Scientist: What stands out in this site on the CinA C-terminal domain-containing protein?

Colleague: A strand phenylalanine, which both helices of the starting minibinder touch. Every structure we discuss, and every gain, loss or tie, is computed rather than measured.

Scientist: Here is the target: MDFQKRVTFEQALPIIQRLRELSQTIATAESCTGGLLAHCLTNVPGASQVFKVGLVTYSNESKSRLLGIPQEIIEEYGAVSAEVAQRMAEGVSQRGGVTFGLATTGFAGPEGGSVDKPVGTVFLAIAQEGKKTEVWREFFSGDRLDFKEKTVEALLERLQDVISHKRAQKNTKND

And the starting binder: SLKEELIKILKAIAKIIEKMFVARQAVKEKAAAAGKPLSPDDPDMPFASEEEYKAYGDLYQEIRRLLRRLE

Folding the sequences together gives this model.
Amino acid sequence: MDFQKRVTFEQALPIIQRLRELSQTIATAESCTGGLLAHCLTNVPGASQVFKVGLVTYSNESKSRLLGIPQEIIEEYGAVSAEVAQRMAEGVSQRGGVTFGLATTGFAGPEGGSVDKPVGTVFLAIAQEGKKTEVWREFFSGDRLDFKEKTVEALLERLQDVISHKRAQKNTKND
Amino acid sequence: SLKEELIKILKAIAKIIEKMFVARQAVKEKAAAAGKPLSPDDPDMPFASEEEYKAYGDLYQEIRRLLRRLE
Repeated sequence: MDFQKRVTFEQALPIIQRLRELSQTIATAESCTGGLLAHCLTNVPGASQVFKVGLVTYSNESKSRLLGIPQEIIEEYGAVSAEVAQRMAEGVSQRGGVTFGLATTGFAGPEGGSVDKPVGTVFLAIAQEGKKTEVWREFFSGDRLDFKEKTVEALLERLQDVISHKRAQKNTKND
Repeated sequence: SLKEELIKILKAIAKIIEKMFVARQAVKEKAAAAGKPLSPDDPDMPFASEEEYKAYGDLYQEIRRLLRRLE
């Protein structure tokens, strides 16, 4: 149903508008969302001034080759992990030369998962130029399409919060 | 404080739900090893249906959202 697509458009619109006002840019590194995050962002007219590059690194090899994530990190922590999500976001931000790098990696199912990371587990990350990368974990029990949509909604919700704080917190004079 | 008590309760509920997700994943892995589809009738299955599983997922998501705003 288009309602859920309209929800993500409602989220993306103010994000794109605000980032244009701030002259700030974003890039995406998606795994489990398969390009849906980039799709939702690019539904906004004028998104090209803000959104610069989207990578769908759907395999471990592509995460290493395209984002520069060491193979041993992927082997040690797994592709679905806080450590890999962080490096996906930072890698795409650096390679895209953008203000914000956004990353998703998780188990959309129905196959996969593990006992400590069941199907429905996703890690999200927002890398911000000059700041510590934010990484967090979500769980969504829906089917694959629900999982992808809820993941994008959660990431956009957090990004909106981050951008709103930038507007509310002006730099003070250097004392 | 009332806020600290609420946070403790929400965390406890979230932990219980997480254990249910873990249990379901274990049932799924057992079924896969046996070459069988996931069955709601497995005695170790924590959910009576896929609808119940989705409902607990939604509840878990809301608890996590509340905790982020309270902490």

How do they meet?

Colleague: The binder's F21, Y53 and Y60 gather around that phenylalanine, the target's F139. The binder's first helix also follows the target loop from P110 to V119, while its second runs along the strand from R137 to F140 and reaches a charged helix.

Scientist: Each step changes the parent, our best design so far. What about Q to G at position 25, R to H at position 64, R to Y at position 65 and R to K at position 69?

Colleague: That ranks far worse, with no reliable placement on the target. In the parent, Q25 hydrogen-bonds to the backbone of the target's G112 and V119, which glycine has no side chain to reach. R64 bonds to the target's R137 backbone and R65 pairs with its E157, so several losses could contribute.

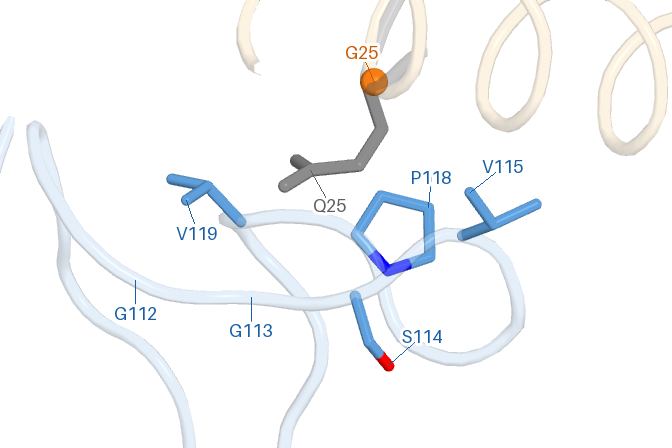
Q to G at position 25, overlaid on the parent's pose near target G112 and V119, with the old side chain gray, the new orange and target residues blue. These views use one predicted model apiece and draw its polar contacts as dashes; the text goes by what most predictions agree on, which may be fewer bonds.

Scientist: And Q to L at position 25, Y to E at position 53, K to H at position 54 and Q to A at position 61?

Colleague: Predicted to bind much worse, with no dependable pose. Leucine cannot make glutamine's hydrogen bonds, glutamate puts charge where a ring met the target's F139, and alanine shortens the side chain lying against its F140. I can't separate these effects.

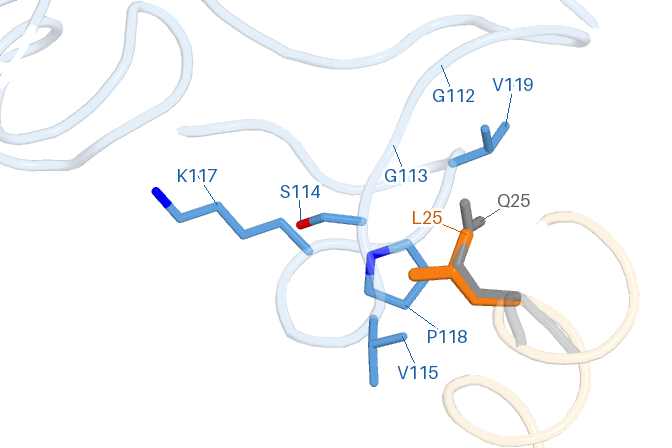
Q to L at position 25, overlaid on the parent's pose near target G112, V115 and V119.

Scientist: Take Q to H at position 25, R to K at position 64, R to P at position 68 and R to Q at position 69.

Colleague: Those are expected to hurt badly, and the docking becomes uncertain. Histidine is polar, but its geometry differs from glutamine's. Proline removes R68's salt bridge with the target's E138 and may distort the second helix.

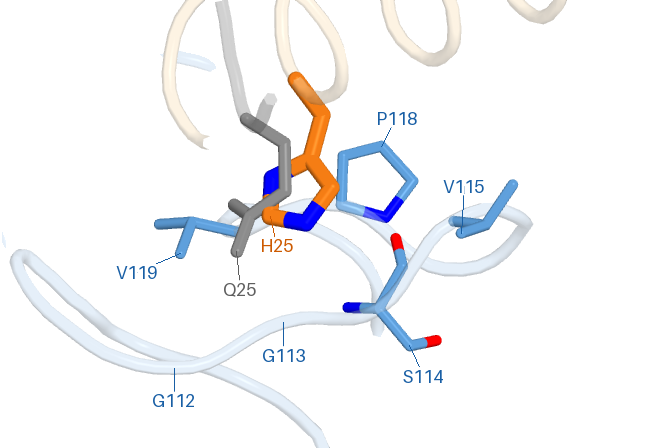
Q to H at position 25, beside target G112, V115 and V119.

Scientist: What does K to R at position 3 do?

Colleague: It ranks about level. Neither side chain keeps contact with the target from this end of the first helix, and the charge is unchanged. The parent stays.

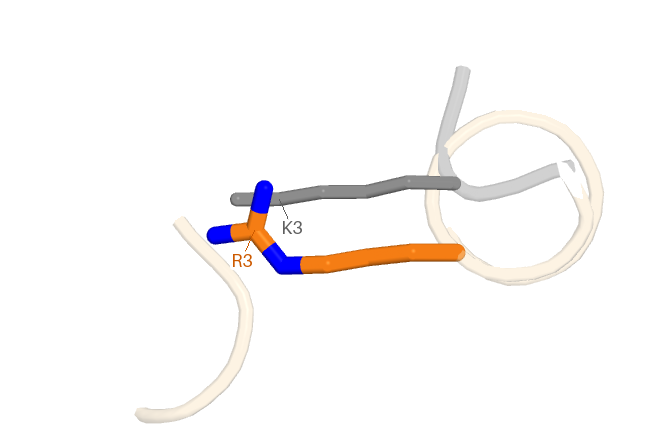
K to R at position 3, with no target residue close enough to draw.

Scientist: How about G to S at position 57 with R to Y at position 65?

Colleague: The pair ranks far worse and finds no trustworthy pose. The binder's G57 just grazes the target's S141, so even serine might crowd the strand. Tyrosine also gives up the charge that paired with the target's E157. Either could be responsible.

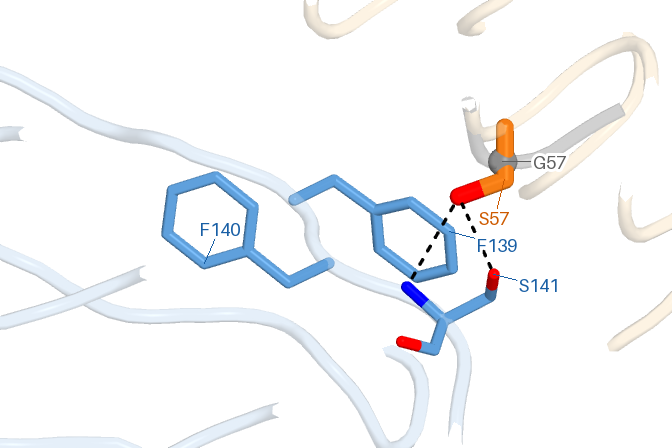
G to S at position 57, beside target F139, F140 and S141.

Scientist: V to I at position 22 and Q to N at position 61?

Colleague: They are expected to hurt, and the placement is unreliable. V22 rests against the target's V115, and Q61 against its F140. Both changes keep the chemistry but add or remove a carbon, so fit may matter at one or both sites.

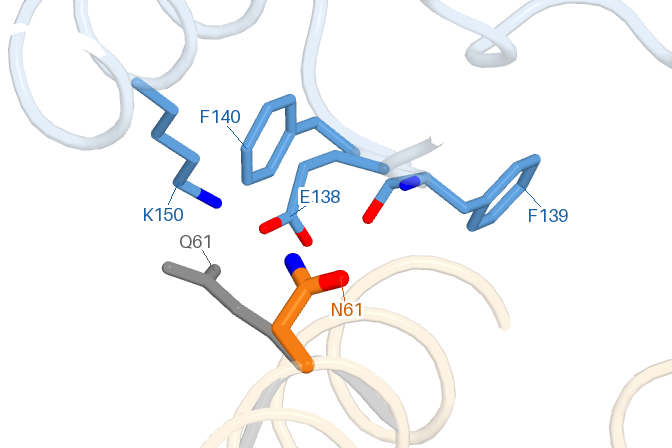
Q to N at position 61, overlaid on the parent's pose near target F140 and K150.

Scientist: And R to W at position 68?

Colleague: This ranks better and becomes the parent. Arginine formed a salt bridge with the target's E138. Tryptophan instead lies against the target's R158 and R167 and hydrogen-bonds to D161, while its backbone bonds to R167. The binder's R65 also settles against E157. An aromatic ring plausibly suits these arginines better than another positive charge does.

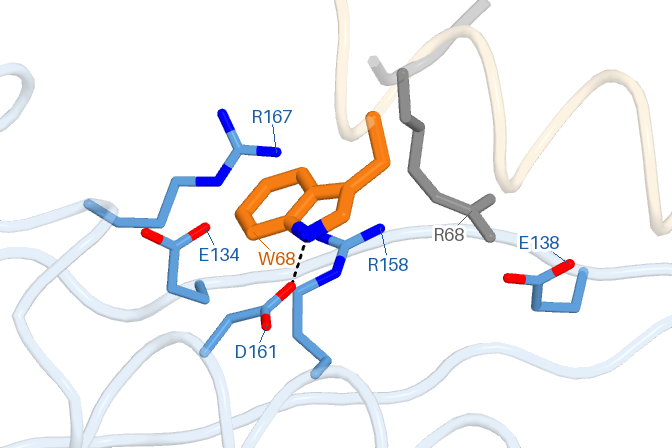
R to W at position 68, among target E138, R158, D161 and R167.

Scientist: What about K to N at position 54?

Colleague: Binding is predicted to be worse. K54's backbone hydrogen-bonded to the target's S141, whereas asparagine bonds to the backbone of G142, and R65 loses its new packing with E157. The helix may shift a little, but the contacts don't settle the cause.

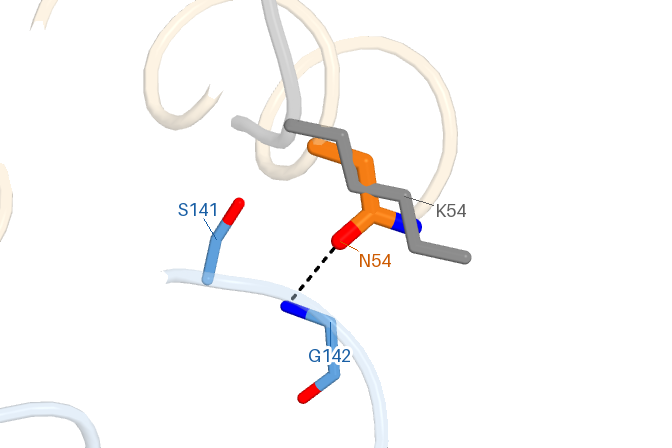
K to N at position 54, beside target S141 and G142.

Scientist: Consider F to V at position 21, Y to L at position 53, R to A at position 64 and E to I at position 71.

Colleague: Together they rank far worse, without a credible pose. Rings that enclosed the target's F139 give way to smaller aliphatic groups, probably covering it less well. R64 and E71 only brush the target in this parent, though I can't exclude their part.

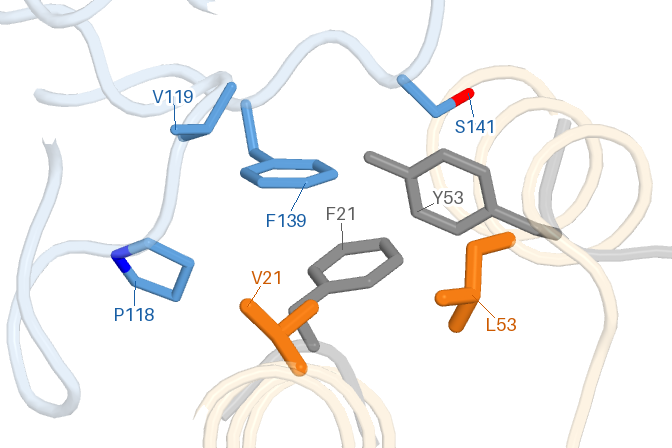
F to V at position 21 and Y to L at position 53, overlaid on the parent's pose near target F139 and S141.

Scientist: Y to F at position 53, K to H at position 54, G to I at position 57 and Q to L at position 61?

Colleague: I'd expect those to hurt greatly; the model cannot place the binder with confidence. Position 53 keeps its ring, but the face toward the target's F139, F140 and S141 becomes greasier. Isoleucine may not fit where glycine sat, though that change isn't isolated.

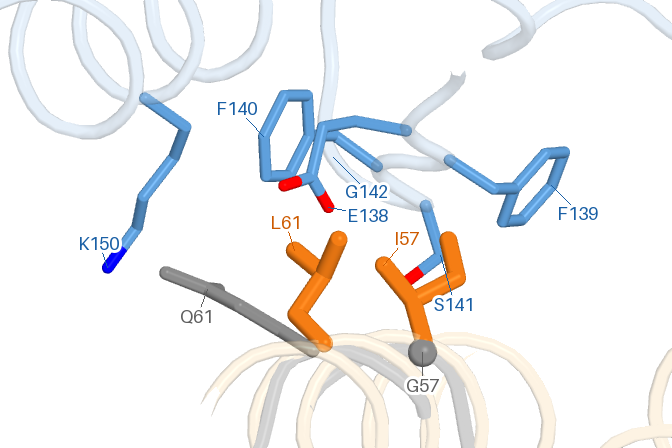
Q to L at position 61 and G to I at position 57, overlaid on the parent's pose near target F139, F140 and S141.

Scientist: What happens with E to L at position 29 and W to Y at position 68?

Colleague: The design ranks better, so both carry forward. E29 only skimmed the target loop, while leucine nestles against its S114 and V115. Tyrosine keeps the contacts with R158 and R167 and the hydrogen bond to D161, and now leans on D161 too. The backbone bond to R167 drops out, as does the binder's packing of Q25 against V115 and R65 against E157. Either change could supply the gain.

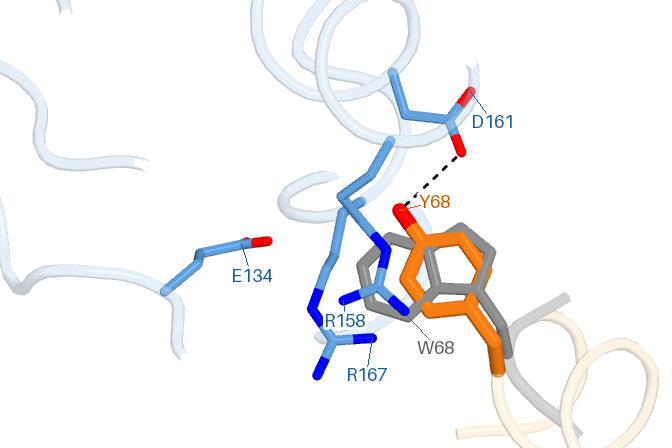
W to Y at position 68, among target R158, D161 and R167.

Scientist: And Y to R at position 68 with R to K at position 69?

Colleague: That is predicted to bind worse. Arginine makes salt bridges with the target's E138 and E157 but abandons the ring's contacts with R158, D161 and R167. Position 69 loses a faint touch on the target's K170. Despite the second change, this fits the earlier preference for a ring at 68.

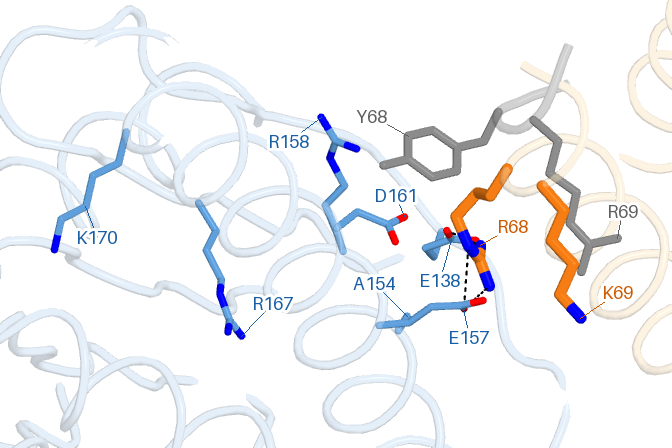
Y to R at position 68 and R to K at position 69, near target E138, E157, R158 and D161.

Scientist: How about K to P at position 19, V to S at position 22, K to R at position 30 and A to Q at position 32?

Colleague: They are expected to help, and all enter the parent. Serine keeps valine's contact with the target's V115 and adds a hydrogen bond to its backbone. Glutamine reaches the target's E111, which alanine did not. The binder's Q25 regains contact with V115 as L29 loses it. The new bonds could explain the gain, but positions 19 and 30 have no lasting target contact, and the contacts don't tell us what proline does within this helix.

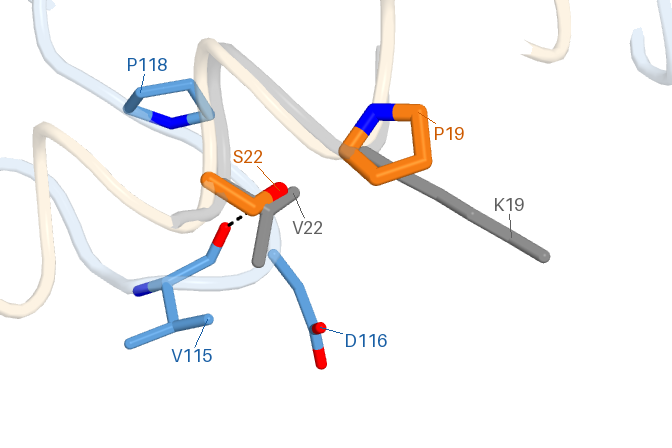
V to S at position 22 and K to P at position 19, near target V115, D116 and P118.

Scientist: K to N at position 54 with L to I at position 67?

Colleague: The ranking is essentially unchanged, so the parent stays. Here asparagine bonds to the target's S141, replacing lysine's backbone bond, and position 67 remains out of contact. The binder's D58 gains a salt bridge with the target's K150, and R65 leans on E157 again. Keeping S141 might explain why asparagine is tolerated now, but the parent and the accompanying change also differ.

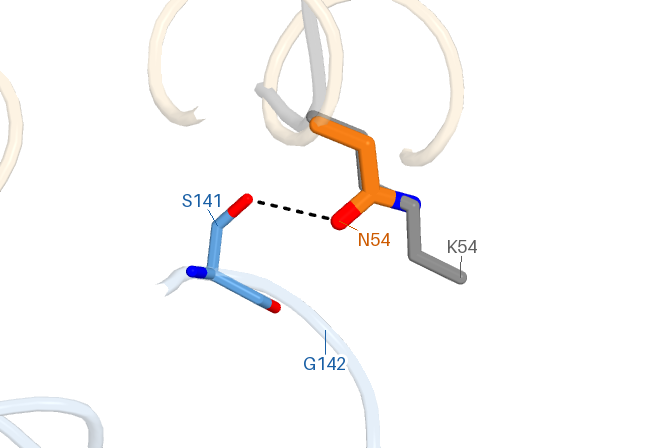
K to N at position 54, beside target S141 and G142.

Scientist: And S to F at position 22, Q to H at position 25, Q to F at position 61 and R to Y at position 69?

Colleague: That ranks far worse, leaving no convincing pose. Bulky rings replace the serine and glutamine that bonded to the target loop, and the glutamine against its F140. Tyrosine also cannot make the salt bridges R69 has in this parent, with the target's E157 and D161.

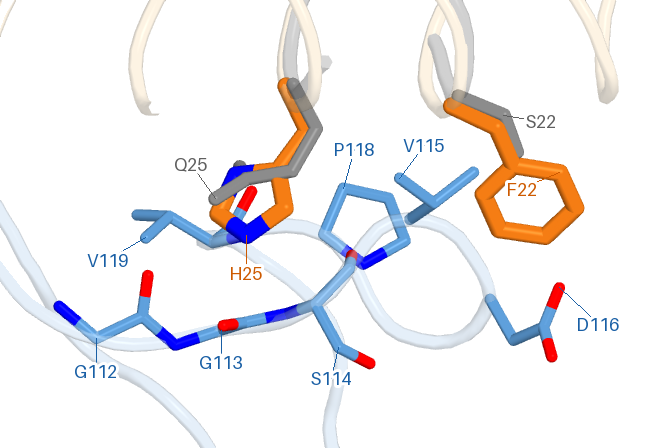
Q to H at position 25 and S to F at position 22, overlaid on the parent's pose near target G112, V115 and V119.

Scientist: Which design comes out best overall?

Colleague: The one carrying P19, S22, L29, R30, Q32 and Y68. It ranks far better than the start, with a confidently predicted interface: SLKEELIKILKAIAKIIEPMFSARQAVKLRAQAAGKPLSPDDPDMPFASEEEYKAYGDLYQEIRRLLYRLE

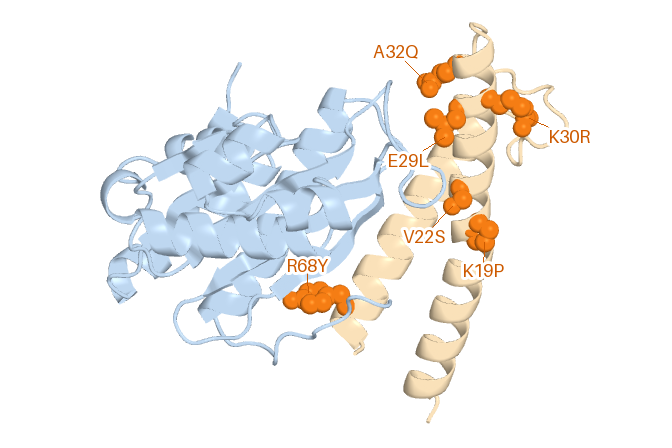
The final complex, with the target pale blue, the binder pale orange and side chains that differ from the start as orange spheres.

Scientist: So what does this target want from a binder?

Colleague: The predictions favor an aromatic residue at binder position 68, able to lie against the target's R158 and R167 and hydrogen-bond to D161. That has the clearest support. The rest comes largely from contacts and grouped changes: rings at 21, 53 and 60 around the target's F139, glycine at 57 and glutamine at 61 along the strand, and arginines at 64, 65 and 69 for the R137 backbone and the acidic E157 and D161. For the target loop, they favor hydrogen bonding from S22, Q25, K28 and Q32, with L29 alongside.

They argue against returning to arginine at 68, and against replacing Q25, Y53, G57 or Q61. Every variant altering any of those four loses its reliable pose, though always with other changes present.